Target, a ribosomal protein/NADH dehydrogenase domain-containing protein from Theileria orientalis: MIHPRRLDRIIHASPLSLKYISKVTLRFSNENKLAKSFVRDYFPLMAHENPHIQFHNKCVENKPEHCVIHLEDGSSRVFNLRFYLYPQQLMQRILDLNDD

Starting nanobody: QVQLQESGGGLVQPGGSLRLSCSASGSISDFIIMGWYRQALGKQRELVANIDEDGITYYIDSVKGRFTISRDNAKNMVYLQMNSLKPEDTAVYFCNAKRVSGNPRLADYNYWGQGTQVTVSS

Co-folded model of the target and the binder:
Amino acid sequence: MIHPRRLDRIIHASPLSLKYISKVTLRFSNENKLAKSFVRDYFPLMAHENPHIQFHNKCVENKPEHCVIHLEDGSSRVFNLRFYLYPQQLMQRILDLNDD
Amino acid sequence: QVQLQESGGGLVQPGGSLRLSCSASGSISDFIIMGWYRQALGKQRELVANIDEDGITYYIDSVKGRFTISRDNAKNMVYLQMNSLKPEDTAVYFCNAKRVSGNPRLADYNYWGQGTQVTVSS
């Protein structure tokens, strides 16, 4: 797992290309500070370089909190938000999908 | 532990129709993505269609306009209506569902059915 400071440096140092992604959806409770921070900070960063991506978030209760990444080929990946302490960790998982 | 079971496969003439069903042994309300894959003899398994928790669908180009995926959370069912079937649709069809993983060593958690054979032949 890349250290959060290193990931931030990588993102800001080079163009962020997410052409493989078509939609990003977060579903989280009102109490999830990580998810709120990700929406506030990372949705705009991703959207700036990638106008083709649709972004959605919803409040959910009594369900596992998650992020779904929809790829341009129609496939998807589902990330469980409880495994992340920092929003940068979620972003790294999303970046790792490009290596597929 | 949820198990998926496909049904509705069989032999059909070109131009015919089949409706595949996928029955879950437990609730599907927390499945994030559900879908159908197929594997023809000697080929890799490929996505056919999926449907997310908002009801948004995706289809590969070769089935667009002919196949329709739907899900019924109340009945714990996913369906694939297949119309205007062609010989190239011949394959074993698998139901797939994705849930968040409770194990940090796994990516998302995938459930697969055992498959149902669809054969399109005159």

The site is mostly strand, flanked by loops and helices. The nanobody's CDR2 acids D52, E53 and D54 face target K23, R27 and K58, while N50 and Y58 meet the target's D73–G74 turn. I32 in CDR1 rests on target H66 and V78, and CDR3 runs along target V78, N80 and F83.

The structures here are models, so every effect on binding is a prediction rather than a measurement. Numbering is sequential along each chain, not an antibody scheme. All swaps are in the nanobody, and each variant is built on and compared with the incumbent, the best design so far.

Y58W/G102E is expected to help. In CDR2, W58 gives up the tyrosine's hydrogen bond to the target D73 backbone but still covers the turn. In CDR3, E102 only grazes the target, though it brings a negative charge near target R82. Either could be responsible, and both carry forward.

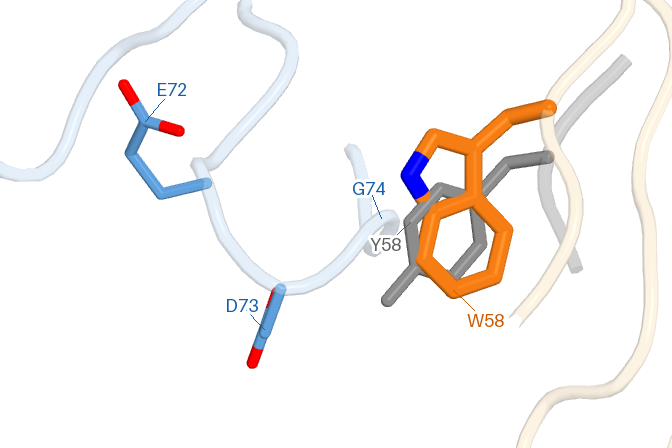
Y58W beside target E72, D73 and G74, with the old side chain gray, the new one orange and target residues blue. These views use one predicted model apiece and draw its polar contacts as dashes; the discussion ignores those that don't recur across predictions.

E53R/W58Q is a much poorer predicted binder, with no reliable pose. E53 had a salt bridge to target R27 and a hydrogen bond to target H66, so arginine there probably meets repulsion. Q58 also removes the ring from the turn.

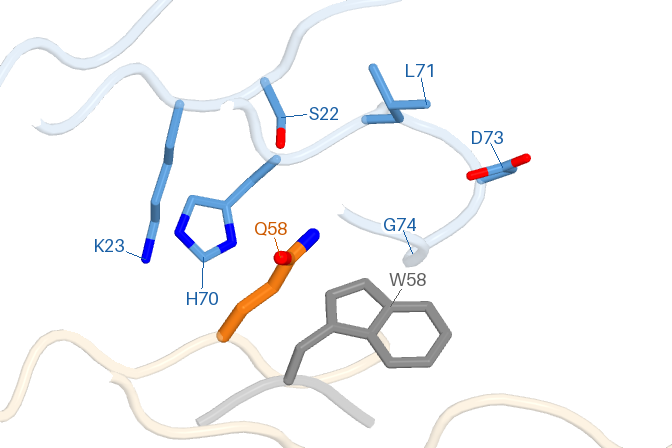
W58Q near target K23, H70, D73 and G74.

I32Y/W58N is expected to hurt badly, and the model cannot place it with confidence. Tyrosine may be too bulky for the spot I32 fills against target H66 and V78, while asparagine offers the turn much less surface than tryptophan.

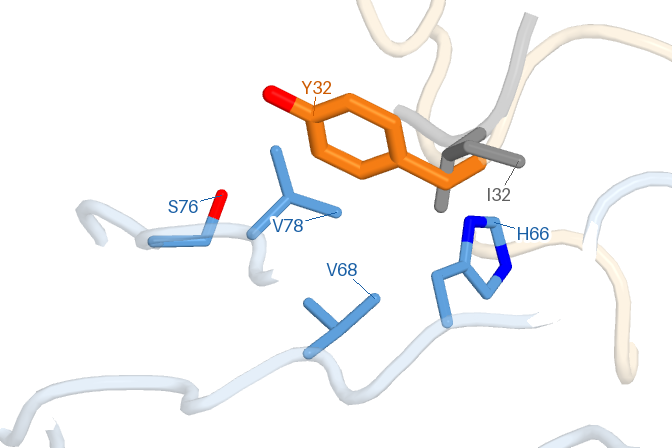
I32Y with target H66, V68, S76 and V78.

V100Y/D108L, both in CDR3, gives a poorer predicted binder. Y100 keeps valine's contact with target H66 but loses target P64 and N80. L108 still touches target V78, yet its side chain cannot replace aspartate's hydrogen bond to that backbone. In CDR2, E53 and D54 lose their links to target H66 and R27, respectively.

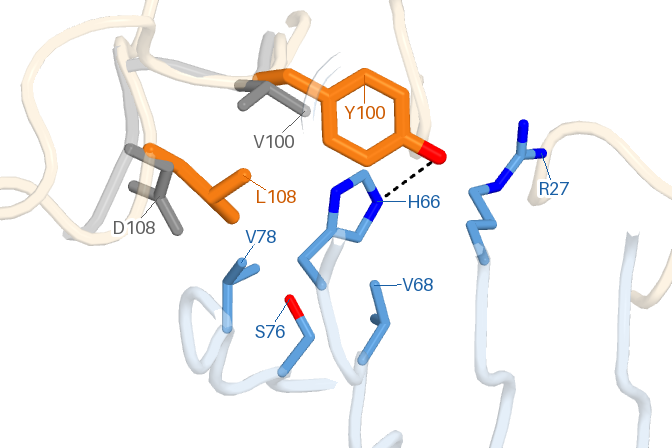
V100Y/D108L near target H66, S76 and V78, with the old binder laid onto the new pose.

The CDR3 pair K98H/E102M is expected to hurt. Both positions go from marginal contact to packing, H98 on target V78 and M102 on target N62, K63 and P64. However, the pose shifts, separating D52 from target K23, P104 from target F83 and D108 from the target V78 backbone. The new packing apparently fails to cover those losses.

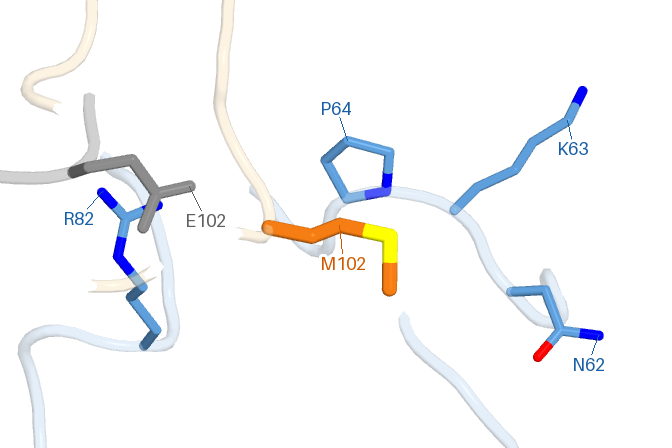
E102M near target N62, K63, P64 and R82, with the old binder laid onto the new pose.

T57A/A107D is a better predicted binder. Position 57 in CDR2 has no stable contact either way. In CDR3, A107 merely brushed the target, whereas D107 lies against target F79 and forms a salt bridge with target R93. That pairing is the likely source of the gain, though it is not tested alone. Both swaps join the incumbent.

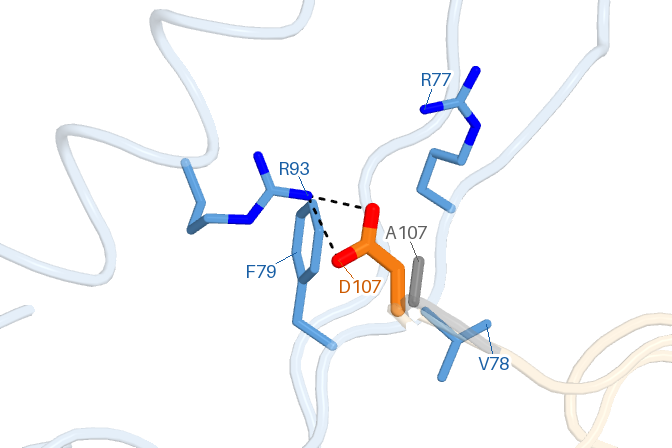
A107D with target R77, V78, F79 and R93.

W58Y/R99W is expected to help. Y58 restores the hydrogen bond to the target D73 backbone. In CDR3, R99 had no lasting contact, while W99 lies on target K63 and P64, although V100 lets go of target H66. An indole suits proline and the aliphatic part of lysine, and shedding a positive charge may suit this basic surface. Both swaps are kept.

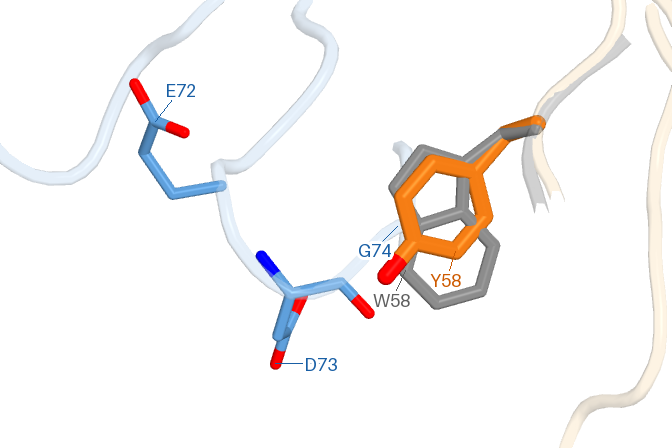
W58Y beside target E72, D73 and G74.

With N50S/D54S, the result is a far poorer predicted binder. N50 had hydrogen-bonded to the target G74 backbone, and D54 had bridged target R27 and K58. The short, neutral serines hardly reach the target, and neighbouring E53 loses its links to target K63 and H66.

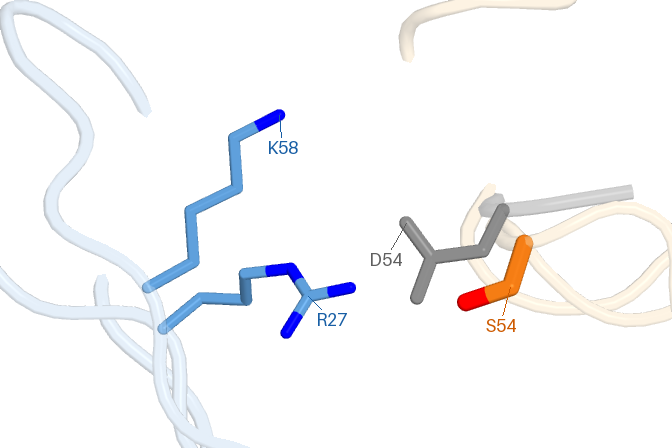
D54S with target R27 and K58.

E53Q/Y58A is expected to hurt severely and yields no trustworthy pose. Glutamine has glutamate's shape but lacks the charge that paired with target R27 and K63. Alanine strips the ring off the turn, so the two effects cannot be separated.

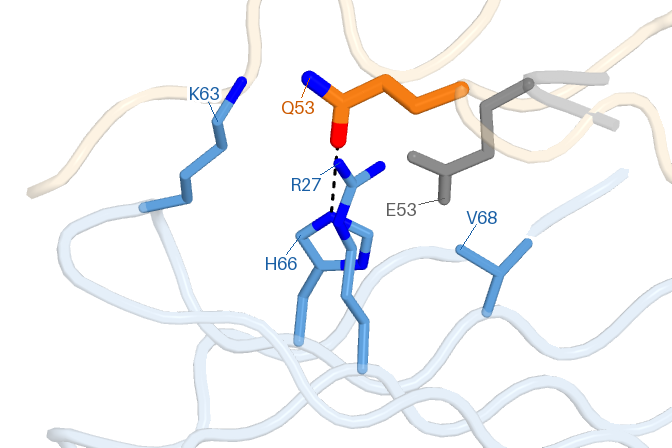
E53Q among target R27, K63, H66 and V68.

F31W/L106R is a much poorer predicted binder. F31 in CDR1 only skimmed target K63, and L106 in CDR3 only skimmed target R93. Neither replacement makes steady contact. Such small changes don't explain the drop, though altered loop shape or a positive charge near target R93 might contribute.

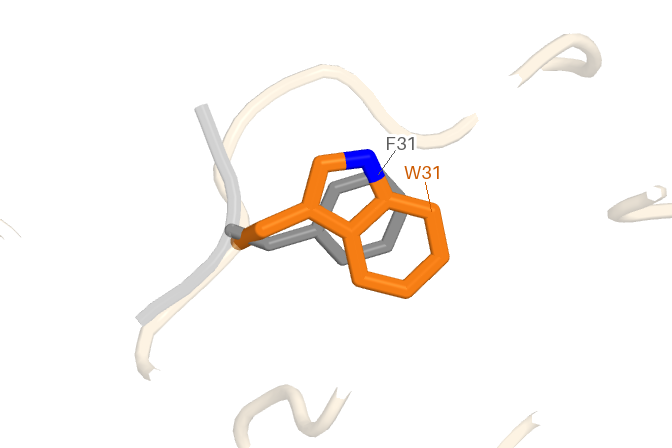
F31W, with no target residue close enough to be drawn.

D30F/D107E is expected to hurt. In CDR1, D30 held target K63 through a salt bridge and a backbone hydrogen bond, whereas F30 just leans on it. The longer E107 keeps target R93 and reaches target F83 and Y84, but drops the salt bridge D107 now has with target R77. The losses on the target's basic side chains seem to matter more.

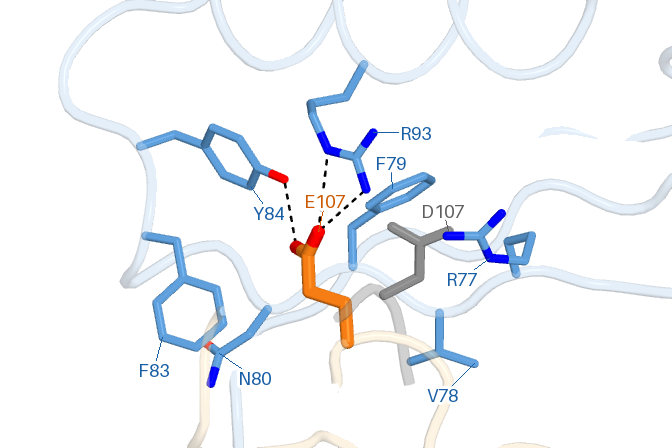
D107E with target R77, F79, F83, Y84 and R93.

D54G/D108R makes a far poorer predicted binder that finds no convincing pose. Glycine deletes the acid serving target R27 and K58. Arginine replaces the aspartate bonded to the target V78 backbone and probably brings like charge close to target R77.

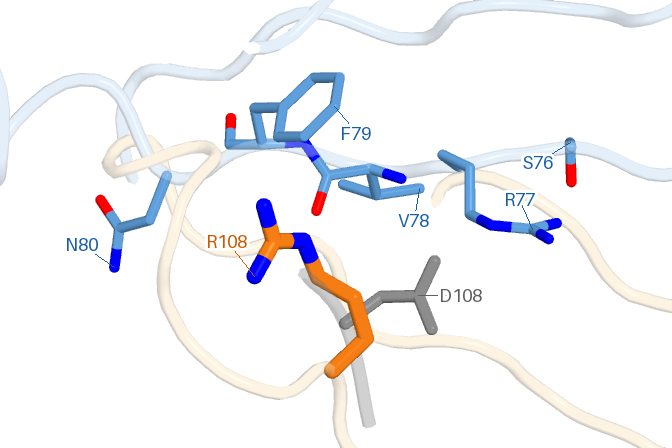
D108R along target S76 to N80, with the variant laid onto the earlier design's pose.

I32Y/Y58G is expected to hurt a great deal, again leaving the pose unresolved. Crowding at target H66 and V78 is plausible, but glycine also leaves the turn uncovered. Since I32Y once more comes with loss of the ring at 58, its own cost is unknown.

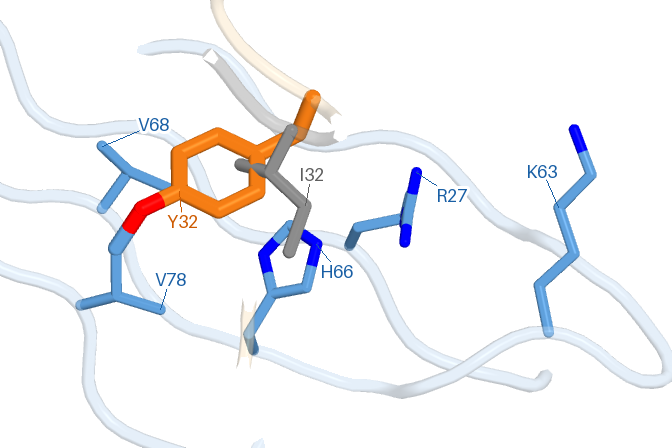
I32Y near target H66, V68 and V78.

Y58W/N103Q is a better predicted binder and becomes the incumbent. W58 again covers the turn without the hydrogen bond to target D73, and Q103 in CDR3 grazes target F83 just as N103 did. The contacts offer no clear reason for the gain. Swaps in both directions between tyrosine and tryptophan have now appeared in improved variants, suggesting that the ring matters more than the hydroxyl.

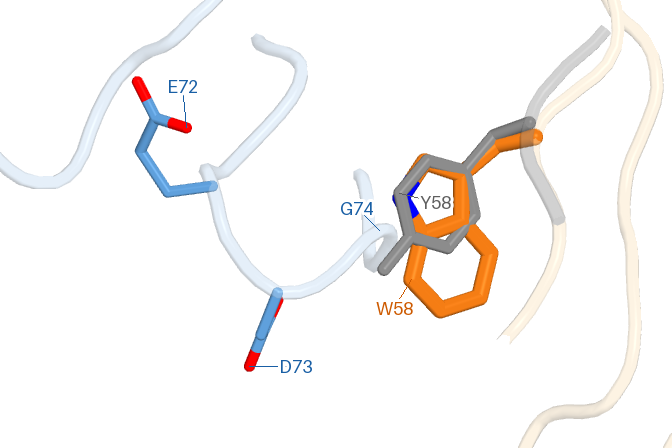
Y58W against target E72, D73 and G74.

I56T/Q103N is expected to make little difference, so the incumbent stays. In CDR2, T56 turns a faint contact with target K23 into a hydrogen bond, and D54 also pairs with that lysine. N103 remains marginal at target F83. The added polar contacts may only repay the cost of displacing water.

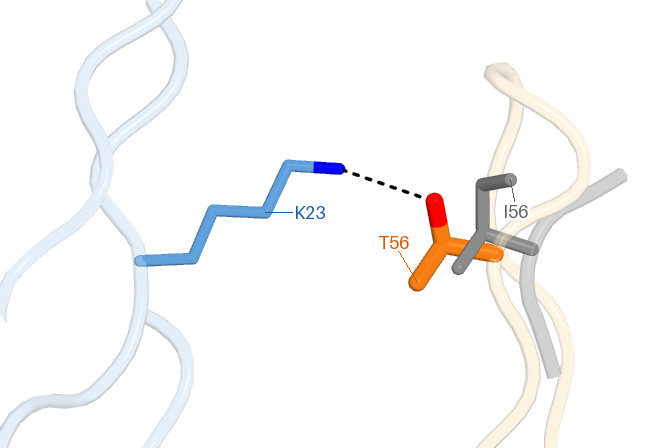
I56T next to target K23.

F31Y/D107E is a much poorer predicted binder. This time E107 retains aspartate's contacts with target R77, R93 and F79. Y31 loses phenylalanine's light touch on target K63, and D30's backbone bond and W99's packing on that lysine also go. Both variants that change F31 fare very poorly, so it may support CDR1, but neither isolates it.

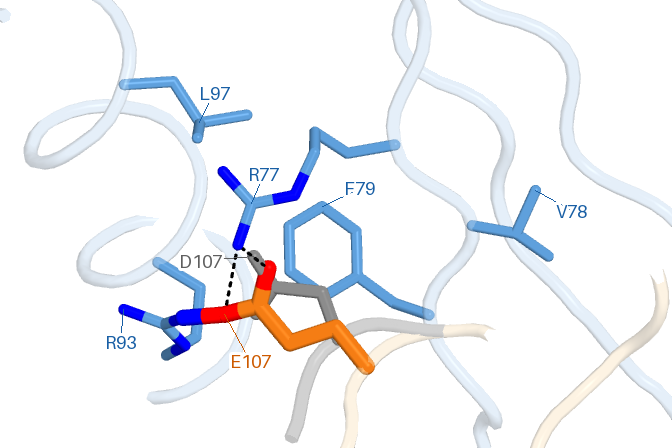
D107E with target R77, F79, R93 and L97.

D52T/D108L is expected to hurt heavily. T52 loses the salt bridge to target K23 and only brushes target H70, while L108 again touches target V78 without the backbone bond. The pose moves, weakening D30's hold on target K63 and E53's on target R27 and H66. The lost acids may have helped keep the loops in register.

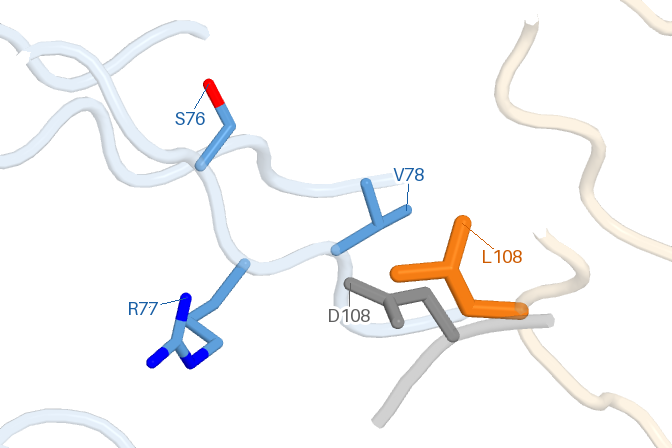
D108L beside target S76, R77 and V78.

I32S/W99I is a far poorer predicted binder, without a dependable pose. Serine removes hydrophobic bulk from target H66 and V78, and isoleucine replaces the broad ring on target K63 and P64. Earlier designs dock without W99, which casts more suspicion on I32S.

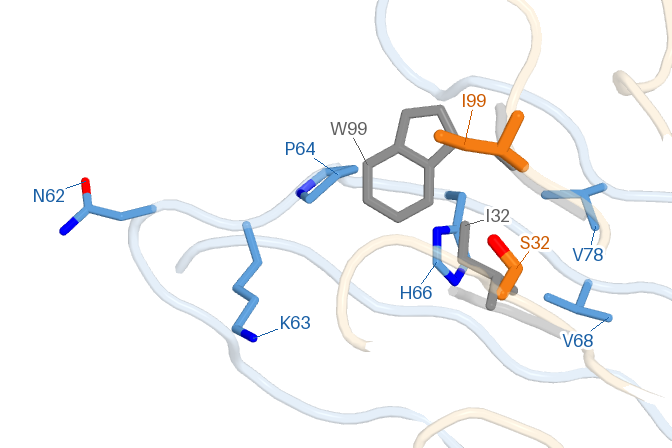
I32S/W99I near target K63, P64, H66 and V78.

S101L/D107Y is expected to hurt substantially. In CDR3, L101 keeps the hydrogen bond to target N80, which comes from its backbone. Y107 spreads over target R77, F79, R93 and L97 but forfeits the salt bridges, and D30 comes away from target K63. Extra packing looks like a poor substitute for charge here.

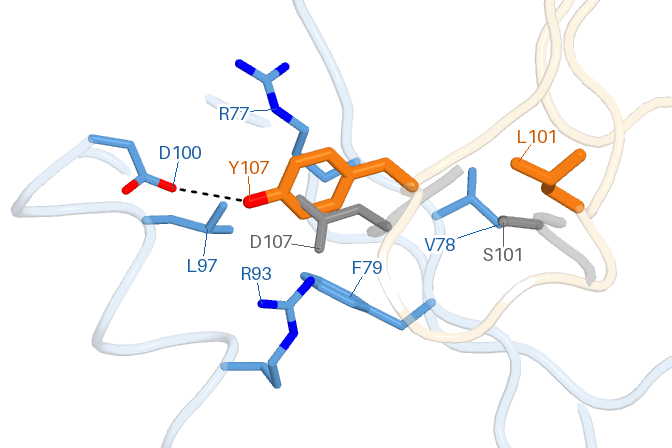
D107Y/S101L with target R77, F79, R93 and L97.

The best design overall carries T57A/Y58W/R99W/G102E/N103Q/A107D. It is a far better predicted binder than the start, with a confidently modeled interface in which E102 forms a salt bridge with target R82.

Final nanobody: QVQLQESGGGLVQPGGSLRLSCSASGSISDFIIMGWYRQALGKQRELVANIDEDGIAWYIDSVKGRFTISRDNAKNMVYLQMNSLKPEDTAVYFCNAKWVSEQPRLDDYNYWGQGTQVTVSS

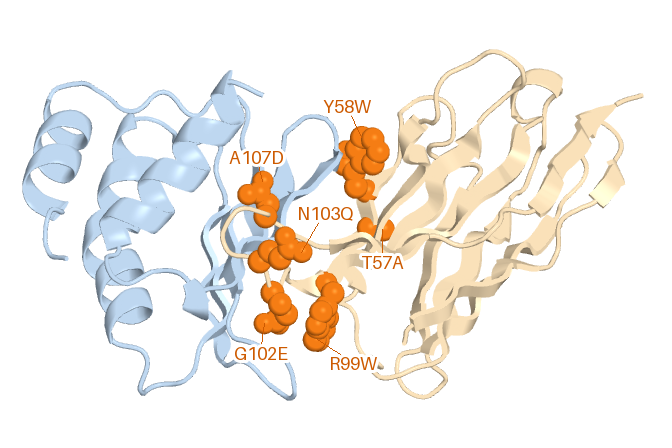
The final complex, with the target pale blue, the binder pale orange and side chains that differ from the start as orange spheres.

The predictions favor a binder that meets this target's basic side chains with acids: D52 for target K23, E53 and D54 for target R27 and K58, D30 and E53 for target K63, E102 for target R82, and D107 for target R77 and R93. They also favor keeping N50, D108 and the backbone at 101 hydrogen-bonded to target G74, V78 and N80, respectively.

Between those polar anchors, the favored designs have tyrosine or tryptophan at 58 over the turn, tryptophan at 99 on target K63 and P64, and compact hydrophobes at 32 and 100. F31 seems best left alone despite its slight contact. Because the swaps come in pairs, these preferences are inferences, but the modeled results argue against adding positive charge, removing the ring at 58, or trading a paired acid for hydrophobic bulk.